R71, an arginine on a helix of the target, is the residue to watch. Its long side chain offers both a positive charge and a greasy stem, and it is surrounded by the helix residues L53, L57, P67, L74, A75 and Q78, with V85, N86 and H87 on a strand and loop nearby. The target is a fragment of MCM7, a subunit of the helicase that unwinds DNA for replication, here from a bird. The binder is a nanobody, which meets this surface mainly through its loops CDR1 and CDR2.

Nothing here has been measured in a laboratory: the structures are computed, and each effect is called from a structure prediction model's own rating of the interface.

Residues are numbered sequentially along each chain. Each design alters the parent sequence, the best so far, and replaces it only if predicted to bind better.

Target: ITDTHTGEALRLLEASRDSLKGDPEPSNRCPRPSEAIFGLLRELGGRGRQLPLPHALQVLGARGFTPGQVRAALAEYQALDVLQVNHNHITFI

Starting nanobody: QVQLVESGGGLVQAGGSLRLSCAASGYGIILYAIGWFRQAPGKEREGVAAMDLLVDTTLYADSVKGRFTISRDKGKNTVYLQMDSLKPEDTATYYCAATRDFDGFHNFDHWGQGTQVTVSS

Predicted structure:
């Protein structure tokens, strides 16, 4: 049995496709919260390698992301070695 | 890789106070929530209080609201449980625990060894 026929596998595949922006306005184009958060963090960081953590948290909160969403996103991207988080900064790798 | 070390347990008379400490360390510890759980003999382990280290959101079990306060040191990963107005029913082994997925008292998967709190009548 292929893993592409289970409901859970299908949802994972749809989420993966949603991360590959290319089409306007279909429901499957919505970025996952973690992807939206990372994109905003990259915008806030600009050309710099570090972004103050309190500033990032303030901006993300103002955009309506919950604390759980923010933690999950930072944990995900730290596990991928694209950023590191300490008490003071987010450092892009 | 997460390490949790509890301290501060002991014997106290009803109506008294104790403060428990949990020294937390590990890669990415700022991204964890730290919680306190307790287990009395013959009972299931239950959540008491928890705190998100990233954004300082707190959660309390109804049985301890108004009597227990969870807090932490700025710039350190030590989490405290201030227990006031203690009752004999609070007697239990208290455990510090951690999770990267803070959703109520669920998903805690790193545990300390526990510290005993005994409240005499």
């Amino acid at each position: 049995i292929t893993d592409t026929h289970t409901g859970e596998a299908l949802r994972l595949l749809e989420a993966s496709r949603d991360s590959l922006k290319g089409d306007p306005e279909p429901s499957n184009r919505c970025p996952r919260p973690s992807e939206a958060i990372f994109g905003l963090l990259r915008e806030l960081g600009g050309r710099g390698r570090q972004l103050p953590l309190p500033h990032a948290l303030q901006v993300l909160g103002a955009r309506g992301f919950t604390p759980g969403q923010v933690r999950a996103a930072l944990a995900e991207y730290q596990a991928l070695d694209v950023l590191q988080v300490n008490h003071n900064h987010i450092t892009f790798i | 890789q997460v390490q949790l070390v509890e301290s501060g347990g002991g014997l106290v008379q009803a109506g008294g106070s104790l403060r428990l400490s949990c020294a937390a360390s590990g890669y990415g510890i700022i991204l964890y929530a730290i919680g306190w759980f307790r287990q009395a003999p013959g009972k299931e382990r239950e959540g008491v209080a928890a705190m998100d280290l990233l954004v300082d959101t707190t959660l309390y079990a109804d049985s301890v609201k108004g009597r227990f306060t969870i807090s932490r040191d700025k710039g350190k990963n030590t989490v405290y449980l201030q227990m006031d107005s203690l009752k004999p029913e609070d007697t239990a082994t208290y455990y510090c625990a951690a999770t990267r997925d803070f959703d109520g008292f669920h998903n805690f998967d790193h545990w300390g060894q526990g510290t005993q709190v005994t409240v005499s009548s």

## Design 1: I30S/F102W

In CDR1, I30 packs against the target's V85 and N86; serine replaces it. In CDR3, F102, which has no steady contact with the target, becomes tryptophan. If the binder undergoes I30S/F102W, its complex with the target is predicted to form less readily. The model finds no placement it trusts, so there are no new contacts to read. One possible reason is that serine gives up the greasy surface that isoleucine offers V85.

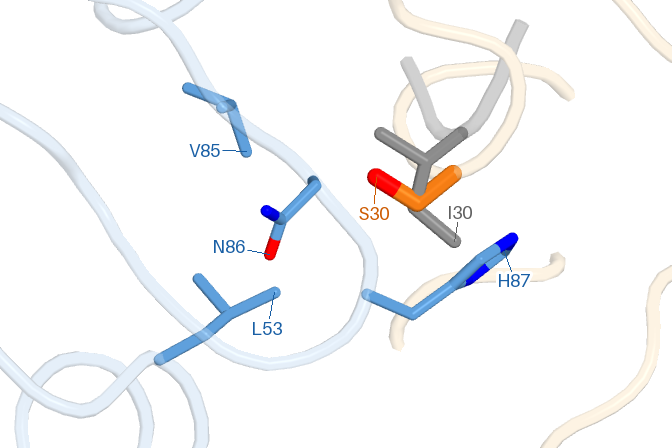
Close-up of I30S, with the old side chain in gray, the new one in orange and the target's L53, V85, N86 and H87 in blue. Only one of the repeated predictions is pictured each time, with dashes for its possible hydrogen bonds; a bond that most other predictions lack is treated as absent in the text.

## Design 2: L31Y/L54I/D101K

L31 in CDR1 packs on L74 and A75 of the target, and L54 in CDR2 rests on L53, L57, R71 and L74. They become tyrosine and isoleucine, while D101 in CDR3, without a steady contact, becomes lysine. Following these mutations, the complex shows impaired predicted binding. No reliable pose emerges. Tyrosine is larger and more polar than leucine, and may suit the L74–A75 patch poorly, though the three changes cannot be separated.

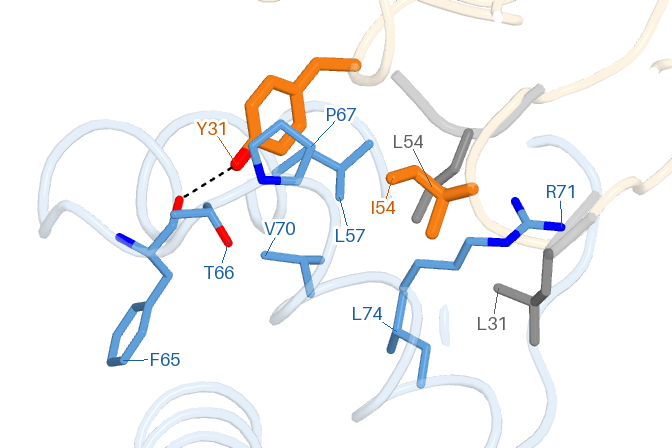
Close-up of L54I and L31Y beside the target's L57, F65, T66, P67, V70, R71 and L74.

## Design 3: L31F/V55T

L31 is changed again, now to phenylalanine, losing the leucine that covers the target's L74 and A75. V55 in CDR2, which packs on the target's P67, becomes threonine. The way I see it, L31F/V55T is a predicted loss for binding. The modelled complex is too uncertain to interpret. Phenylalanine is as greasy as leucine but bulkier, so size may be the difficulty at position 31; the part played by V55T stays open.

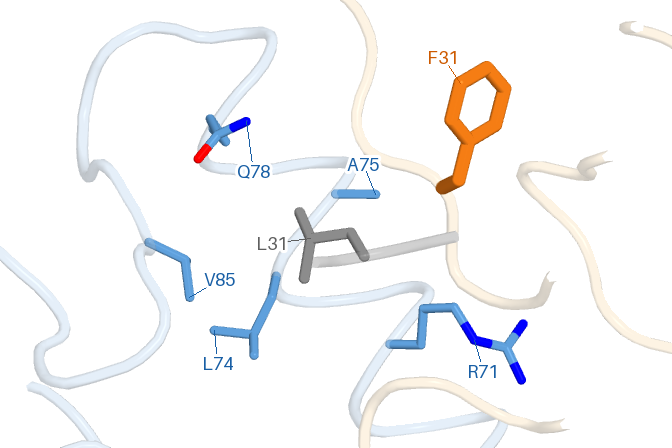
Close-up of L31F, laid onto the earlier design's pose, with the target's R71, L74, A75, Q78 and V85.

## Design 4: Y32F/L54M

Y32 in CDR1 has no steady contact and loses its hydroxyl. L54, lying across the target's L53, L57, R71 and L74, becomes methionine. Given Y32F/L54M, the binder will likely bind the target no differently, so the parent sequence stands. F32 now grazes R71, while M54 covers L57, P67, V70 and R71. The backbone of L31 gains a hydrogen bond to R71, and the binder's R72 gains one to H87. Methionine is long, flexible and greasy, which may be why it can stand in for leucine.

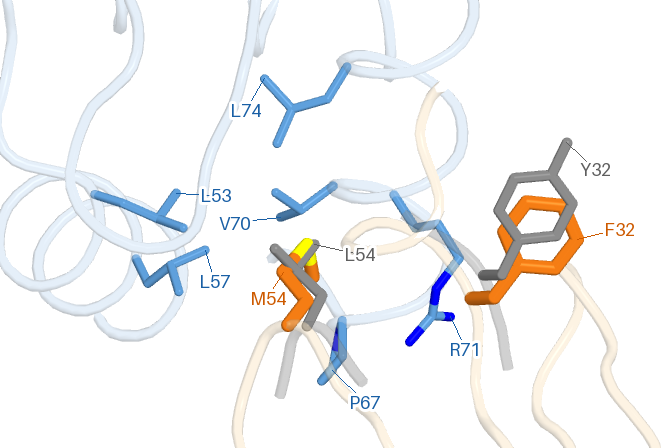
Close-up of L54M and Y32F beside the target's L53, L57, P67, V70, R71 and L74.

## Design 5: Y27N/D52R

Y27 in CDR1 packs on the target's Q78; asparagine takes its place. D52 in CDR2 forms a salt bridge with the target's R71; arginine replaces it. With Y27N/D52R, the binder is expected to bind less tightly. The interface is not resolved with any confidence. Arginine at 52 would set positive charge against positive charge, a likely source of repulsion, although the loss of the Y27 ring may contribute too.

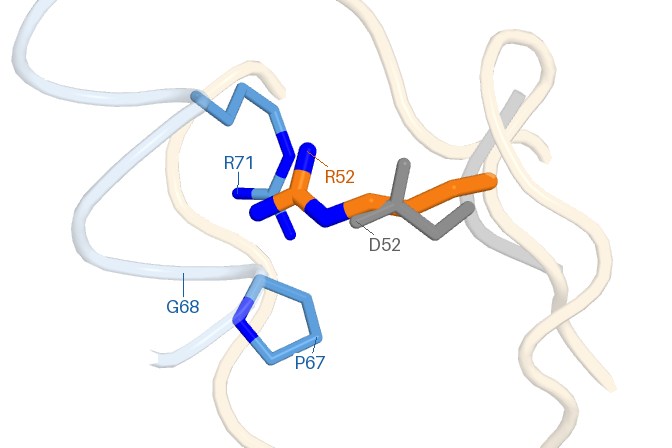
Close-up of D52R, laid onto the earlier design's pose, with the target's P67, G68 and R71.

## Design 6: Y32F/R100Y

Y32F returns, this time with R100Y in CDR3, where the arginine only brushes the target's R71 and A75. If the binder undergoes this pair of mutations, its complex is predicted to form less readily. The model commits to no pose. Contacts as slight as those of the old residues do not explain the drop.

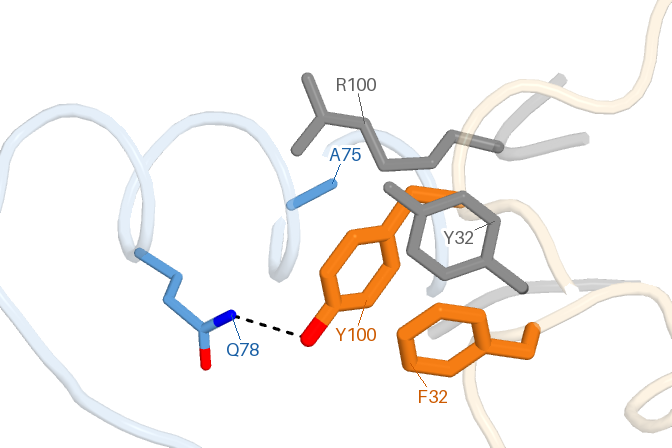
Close-up of R100Y and Y32F beside the target's A75 and Q78.

## Design 7: L31V/D52V

Both residues become valine: L31, which sits on the target's L74 and A75, and D52, the salt-bridge partner of R71. Following L31V/D52V, the complex shows impaired predicted binding. Again the placement is unreliable. Valine carries no charge to answer R71, a likely cost at position 52, while at 31 it is shorter than leucine and may reach less of the patch.

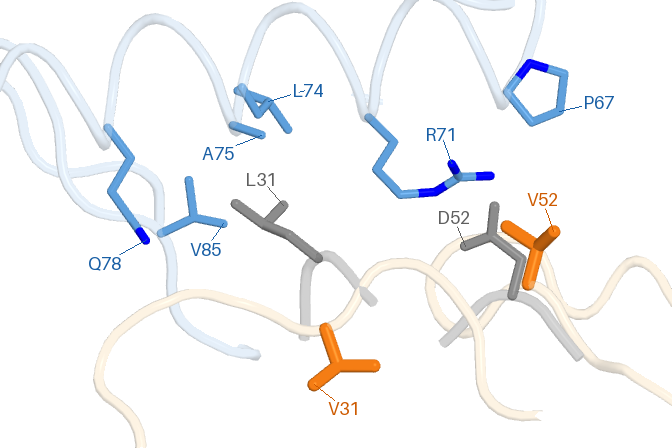
Close-up of L31V and D52V, laid onto the earlier design's pose, with the target's P67, R71, L74, A75, Q78 and V85.

## Design 8: L31R/L54T

Here the leucine on L74 and A75 becomes arginine, and the one spanning L53, L57, R71 and L74 becomes threonine. To my eye, L31R/L54T is a predicted loss for binding. No dependable complex forms in the model. Both changes trade greasy surface for polar or charged groups, which probably suits this side of the helix badly.

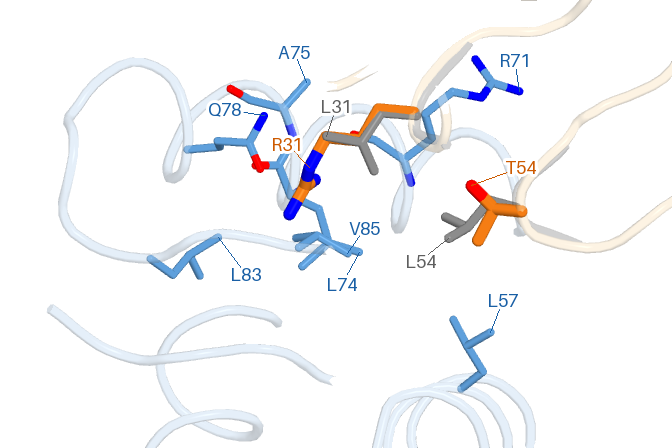
Close-up of L31R and L54T, laid onto the earlier design's pose, with the target's L57, R71, L74, A75, Q78, L83 and V85.

## Design 9: L54M/F108Y

L54M comes back, replacing the leucine on L53, L57, R71 and L74. With it, F108 in CDR3, which has no steady contact, becomes tyrosine. Given L54M/F108Y, the binder will likely bind the target better, and both mutations enter the parent sequence. M54 packs on L57, P67 and R71, L31's backbone hydrogen-bonds R71, and R100 now rests on A75. Y108 still touches nothing steadily. Since L54M beside Y32F brought no gain, the contacts do not settle which change matters.

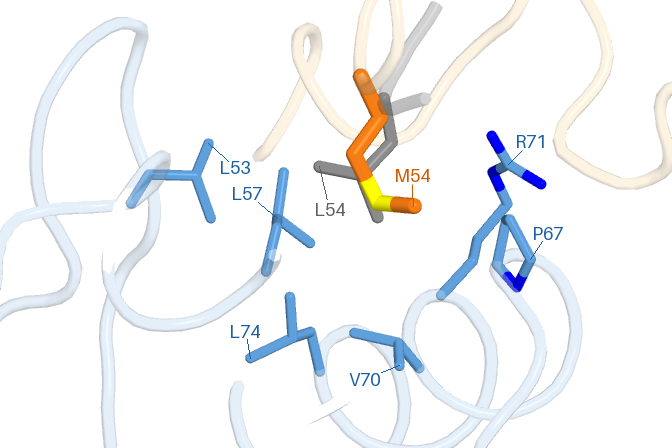
Close-up of L54M beside the target's L53, L57, P67, V70, R71 and L74.

## Design 10: D52Q/R100Y

Glutamine replaces D52 and its salt bridge to R71; tyrosine replaces R100, which packs on A75. With D52Q/R100Y, the binder is expected to bind just as tightly, so the parent sequence is kept. It does so in a different pose: Q52 merely skims V85 and H87, and Y100 packs on P54. The new arrangement may compensate for the lost charge pair, so this result says little about D52 in the original pose.

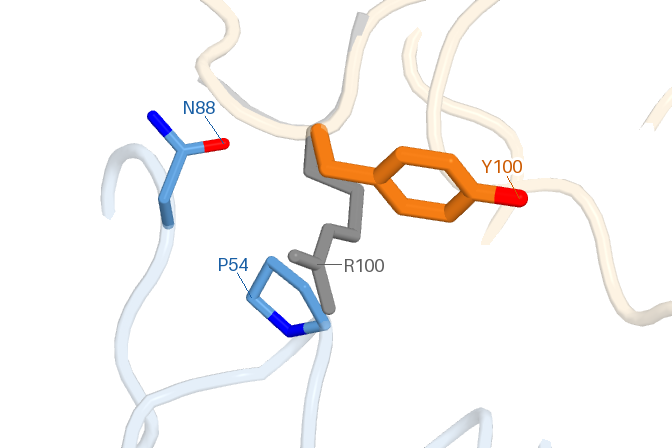
Close-up of R100Y, with the old binder laid onto the new pose, and the target's P54 and N88.

## Design 11: Y27F/I30K

Y27, packed on Q78 and Q84 in the current parent sequence, loses its hydroxyl. I30, against V85, N86 and H87, becomes lysine. If the binder undergoes Y27F/I30K, its complex is predicted to form far less readily. No credible pose remains. Lysine puts a charge where a greasy side chain met V85, a plausible penalty, but Y27F may share the blame.

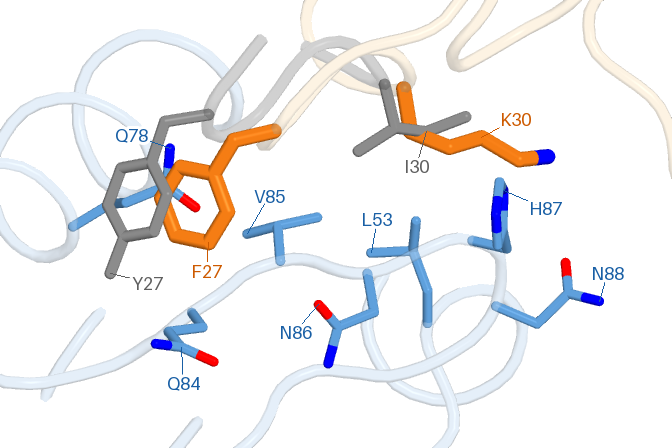
Close-up of I30K and Y27F beside the target's L53, Q78, Q84, V85, N86, H87 and N88.

## Design 12: I30S/D56G/F102W

Serine again replaces I30 and its packing on V85, N86 and H87. D56 in CDR2 becomes glycine and F102 becomes tryptophan; neither old residue has a steady contact. Following these three mutations, the complex shows severely impaired predicted binding. The model offers no firm arrangement. Lost packing at position 30 is one candidate, but the trio cannot be untangled.

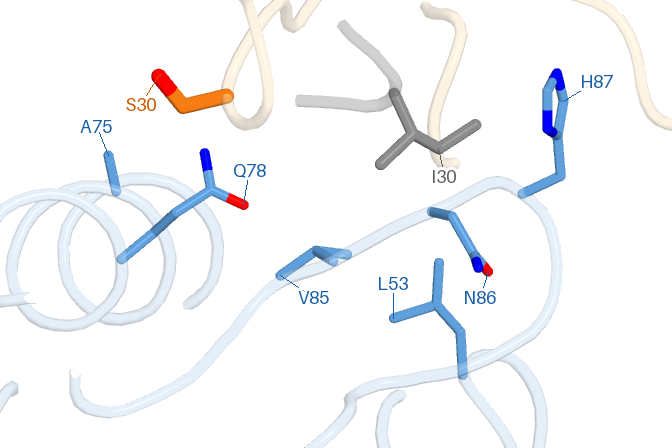
Close-up of I30S, laid onto the earlier design's pose, with the target's L53, A75, Q78, V85, N86 and H87.

## Design 13: I30S/V55T

I30S now meets V55T, two mutations seen before in other company. I30 packs on V85, N86 and H87, and V55 on P67. As I read it, I30S/V55T is a large predicted gain for binding, and both changes join the parent sequence. S30 keeps V85 and N86, while T55 lightly touches L57 and P67. M54 lets go of L57, and R100 of A75. With contacts mostly shrinking, they do not explain the gain.

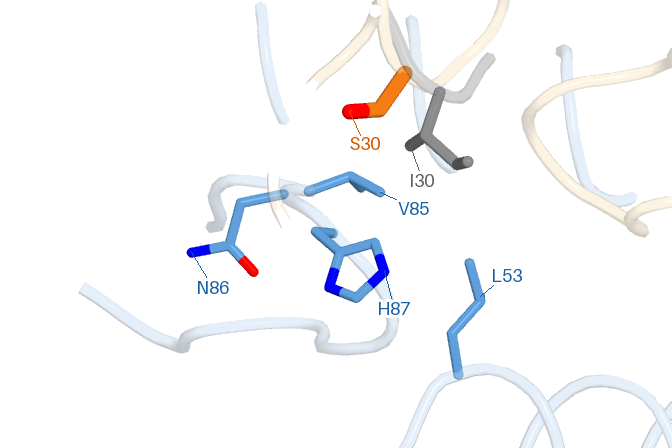
Close-up of I30S beside the target's L53, V85, N86 and H87.

## Design 14: M54L/T58I

M54, on P67 and R71, reverts to leucine, and T58 in CDR2, which has no steady contact, becomes isoleucine. Given M54L/T58I, the binder will likely bind the target much worse. L54 packs on L53 and R71 but no longer on P67; I58 still finds no steady partner. Losing P67 may hurt, yet it seems too small a change to account for so large a drop.

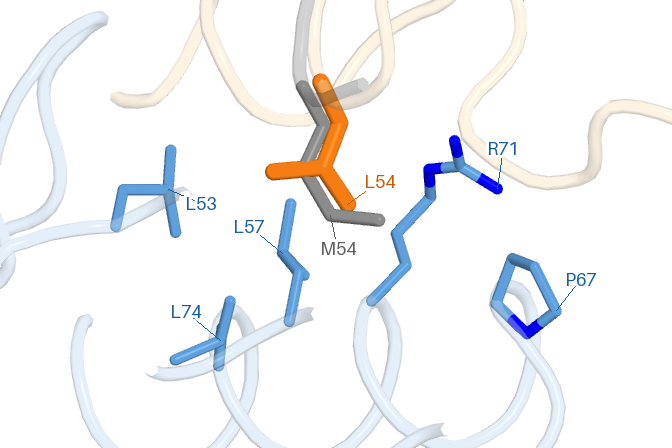
Close-up of M54L beside the target's L53, L57, P67, R71 and L74.

## Design 15: G28P/F102W

G28 in CDR1 grazes Q78, and F102 grazes R71; they become proline and tryptophan. With G28P/F102W, the binder is expected to bind less tightly. Both light touches vanish, and neighboring Y27 loses its packing on Q78 and its side chain's hydrogen bond to the Q78 backbone. Proline is rigid, and may disturb the loop that presents Y27.

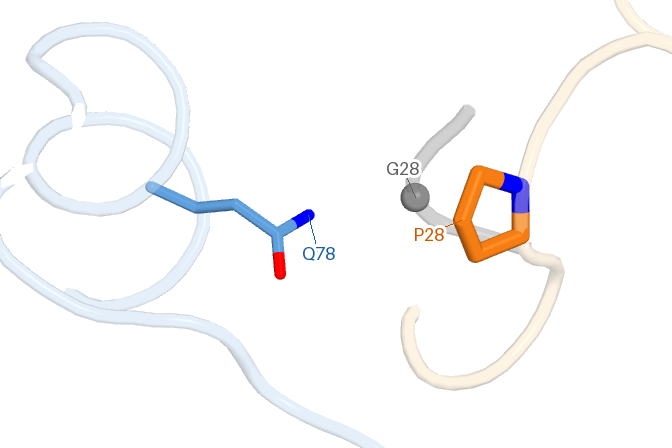
Close-up of G28P beside the target's Q78.

## Design 16: A33G/D56G/F102W

A33 in CDR1 and D56 in CDR2, neither in steady contact, both become glycine. F102, which skims R71, becomes tryptophan. If the binder undergoes these mutations, its complex is predicted to form more readily, and all three are carried forward. W102 still only skims R71, and the glycines touch nothing steadily. The contacts give no reason for the improvement.

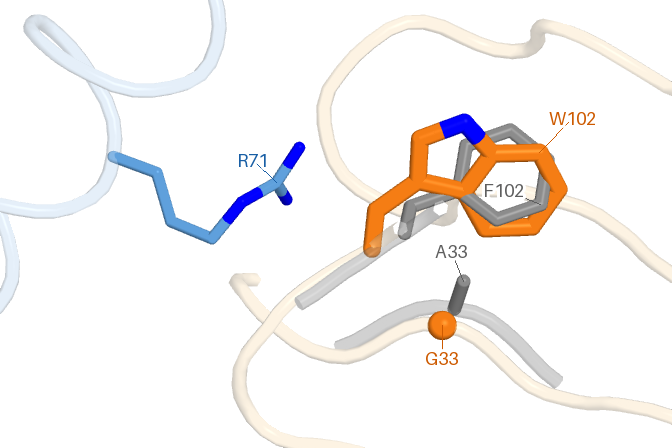
Close-up of F102W and A33G beside the target's R71.

## Design 17: Y27H/L31V

Histidine replaces Y27, whose side chain packs on Q78 and hydrogen-bonds its backbone. Valine replaces L31, which packs on L74, A75 and V85 while its backbone hydrogen-bonds R71. Following Y27H/L31V, the complex shows severely impaired predicted binding. No pose can be trusted. Two well-used contact residues shrink at once, which may be why the loss is large.

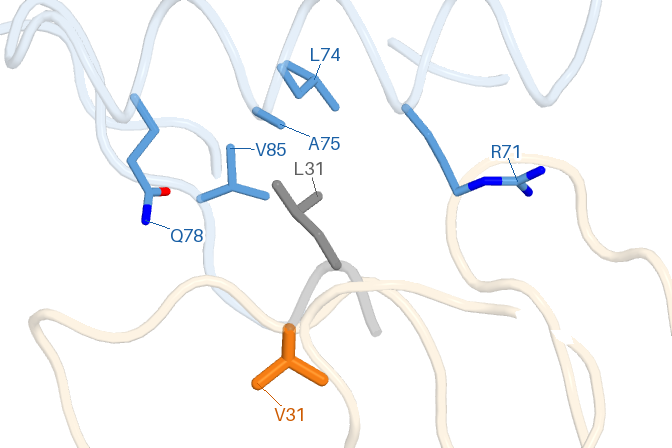
Close-up of L31V beside the target's R71, L74, A75, Q78 and V85.

## The final sequence

The overall best is the parent sequence left by design 16. It carries I30S, A33G, L54M, V55T, D56G, F102W and F108Y, and is predicted to bind far better than the starting nanobody, with moderate confidence in its interface.

Final nanobody: QVQLVESGGGLVQAGGSLRLSCAASGYGISLYGIGWFRQAPGKEREGVAAMDLMTGTTLYADSVKGRFTISRDKGKNTVYLQMDSLKPEDTATYYCAATRDWDGFHNYDHWGQGTQVTVSS

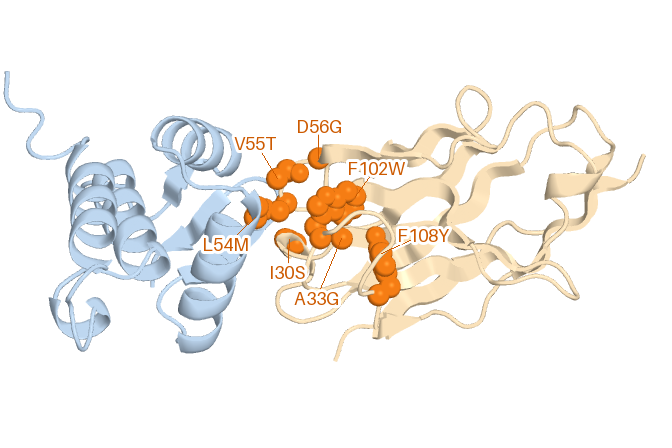
The whole final complex, with the target in pale blue, the binder in pale orange and the side chains that differ from the start as orange spheres.

## What this target wants from a binder

The predictions favor a negative charge facing R71. D52 supplies it, and designs with arginine or valine there fare worse, each alongside another mutation. Glutamine holds level only in a different pose.

Position 31 favors leucine, greasy and of middling size, over L74, A75 and V85. Tyrosine, phenylalanine, valine and arginine all appear in weaker designs, though never alone. Position 27 favors tyrosine on Q78: asparagine, phenylalanine and histidine all coincide with losses, again in company.

Position 54 wants a long, greasy side chain against P67 and R71. Methionine is favored in the later background, but its benefit is never isolated. At 55, a small threonine beside P67 is acceptable in the best design, and at 30, serine beside N86 is too. Both also occur in losing designs, so their value seems to depend on context. R72, in the framework, adds packing on H87.

What to avoid, on these predictions, is positive charge near R71, and probably proline at position 28. Mutations away from the contacts deserve caution as well: F102W appears in both losing and winning designs, and the contacts do not say why.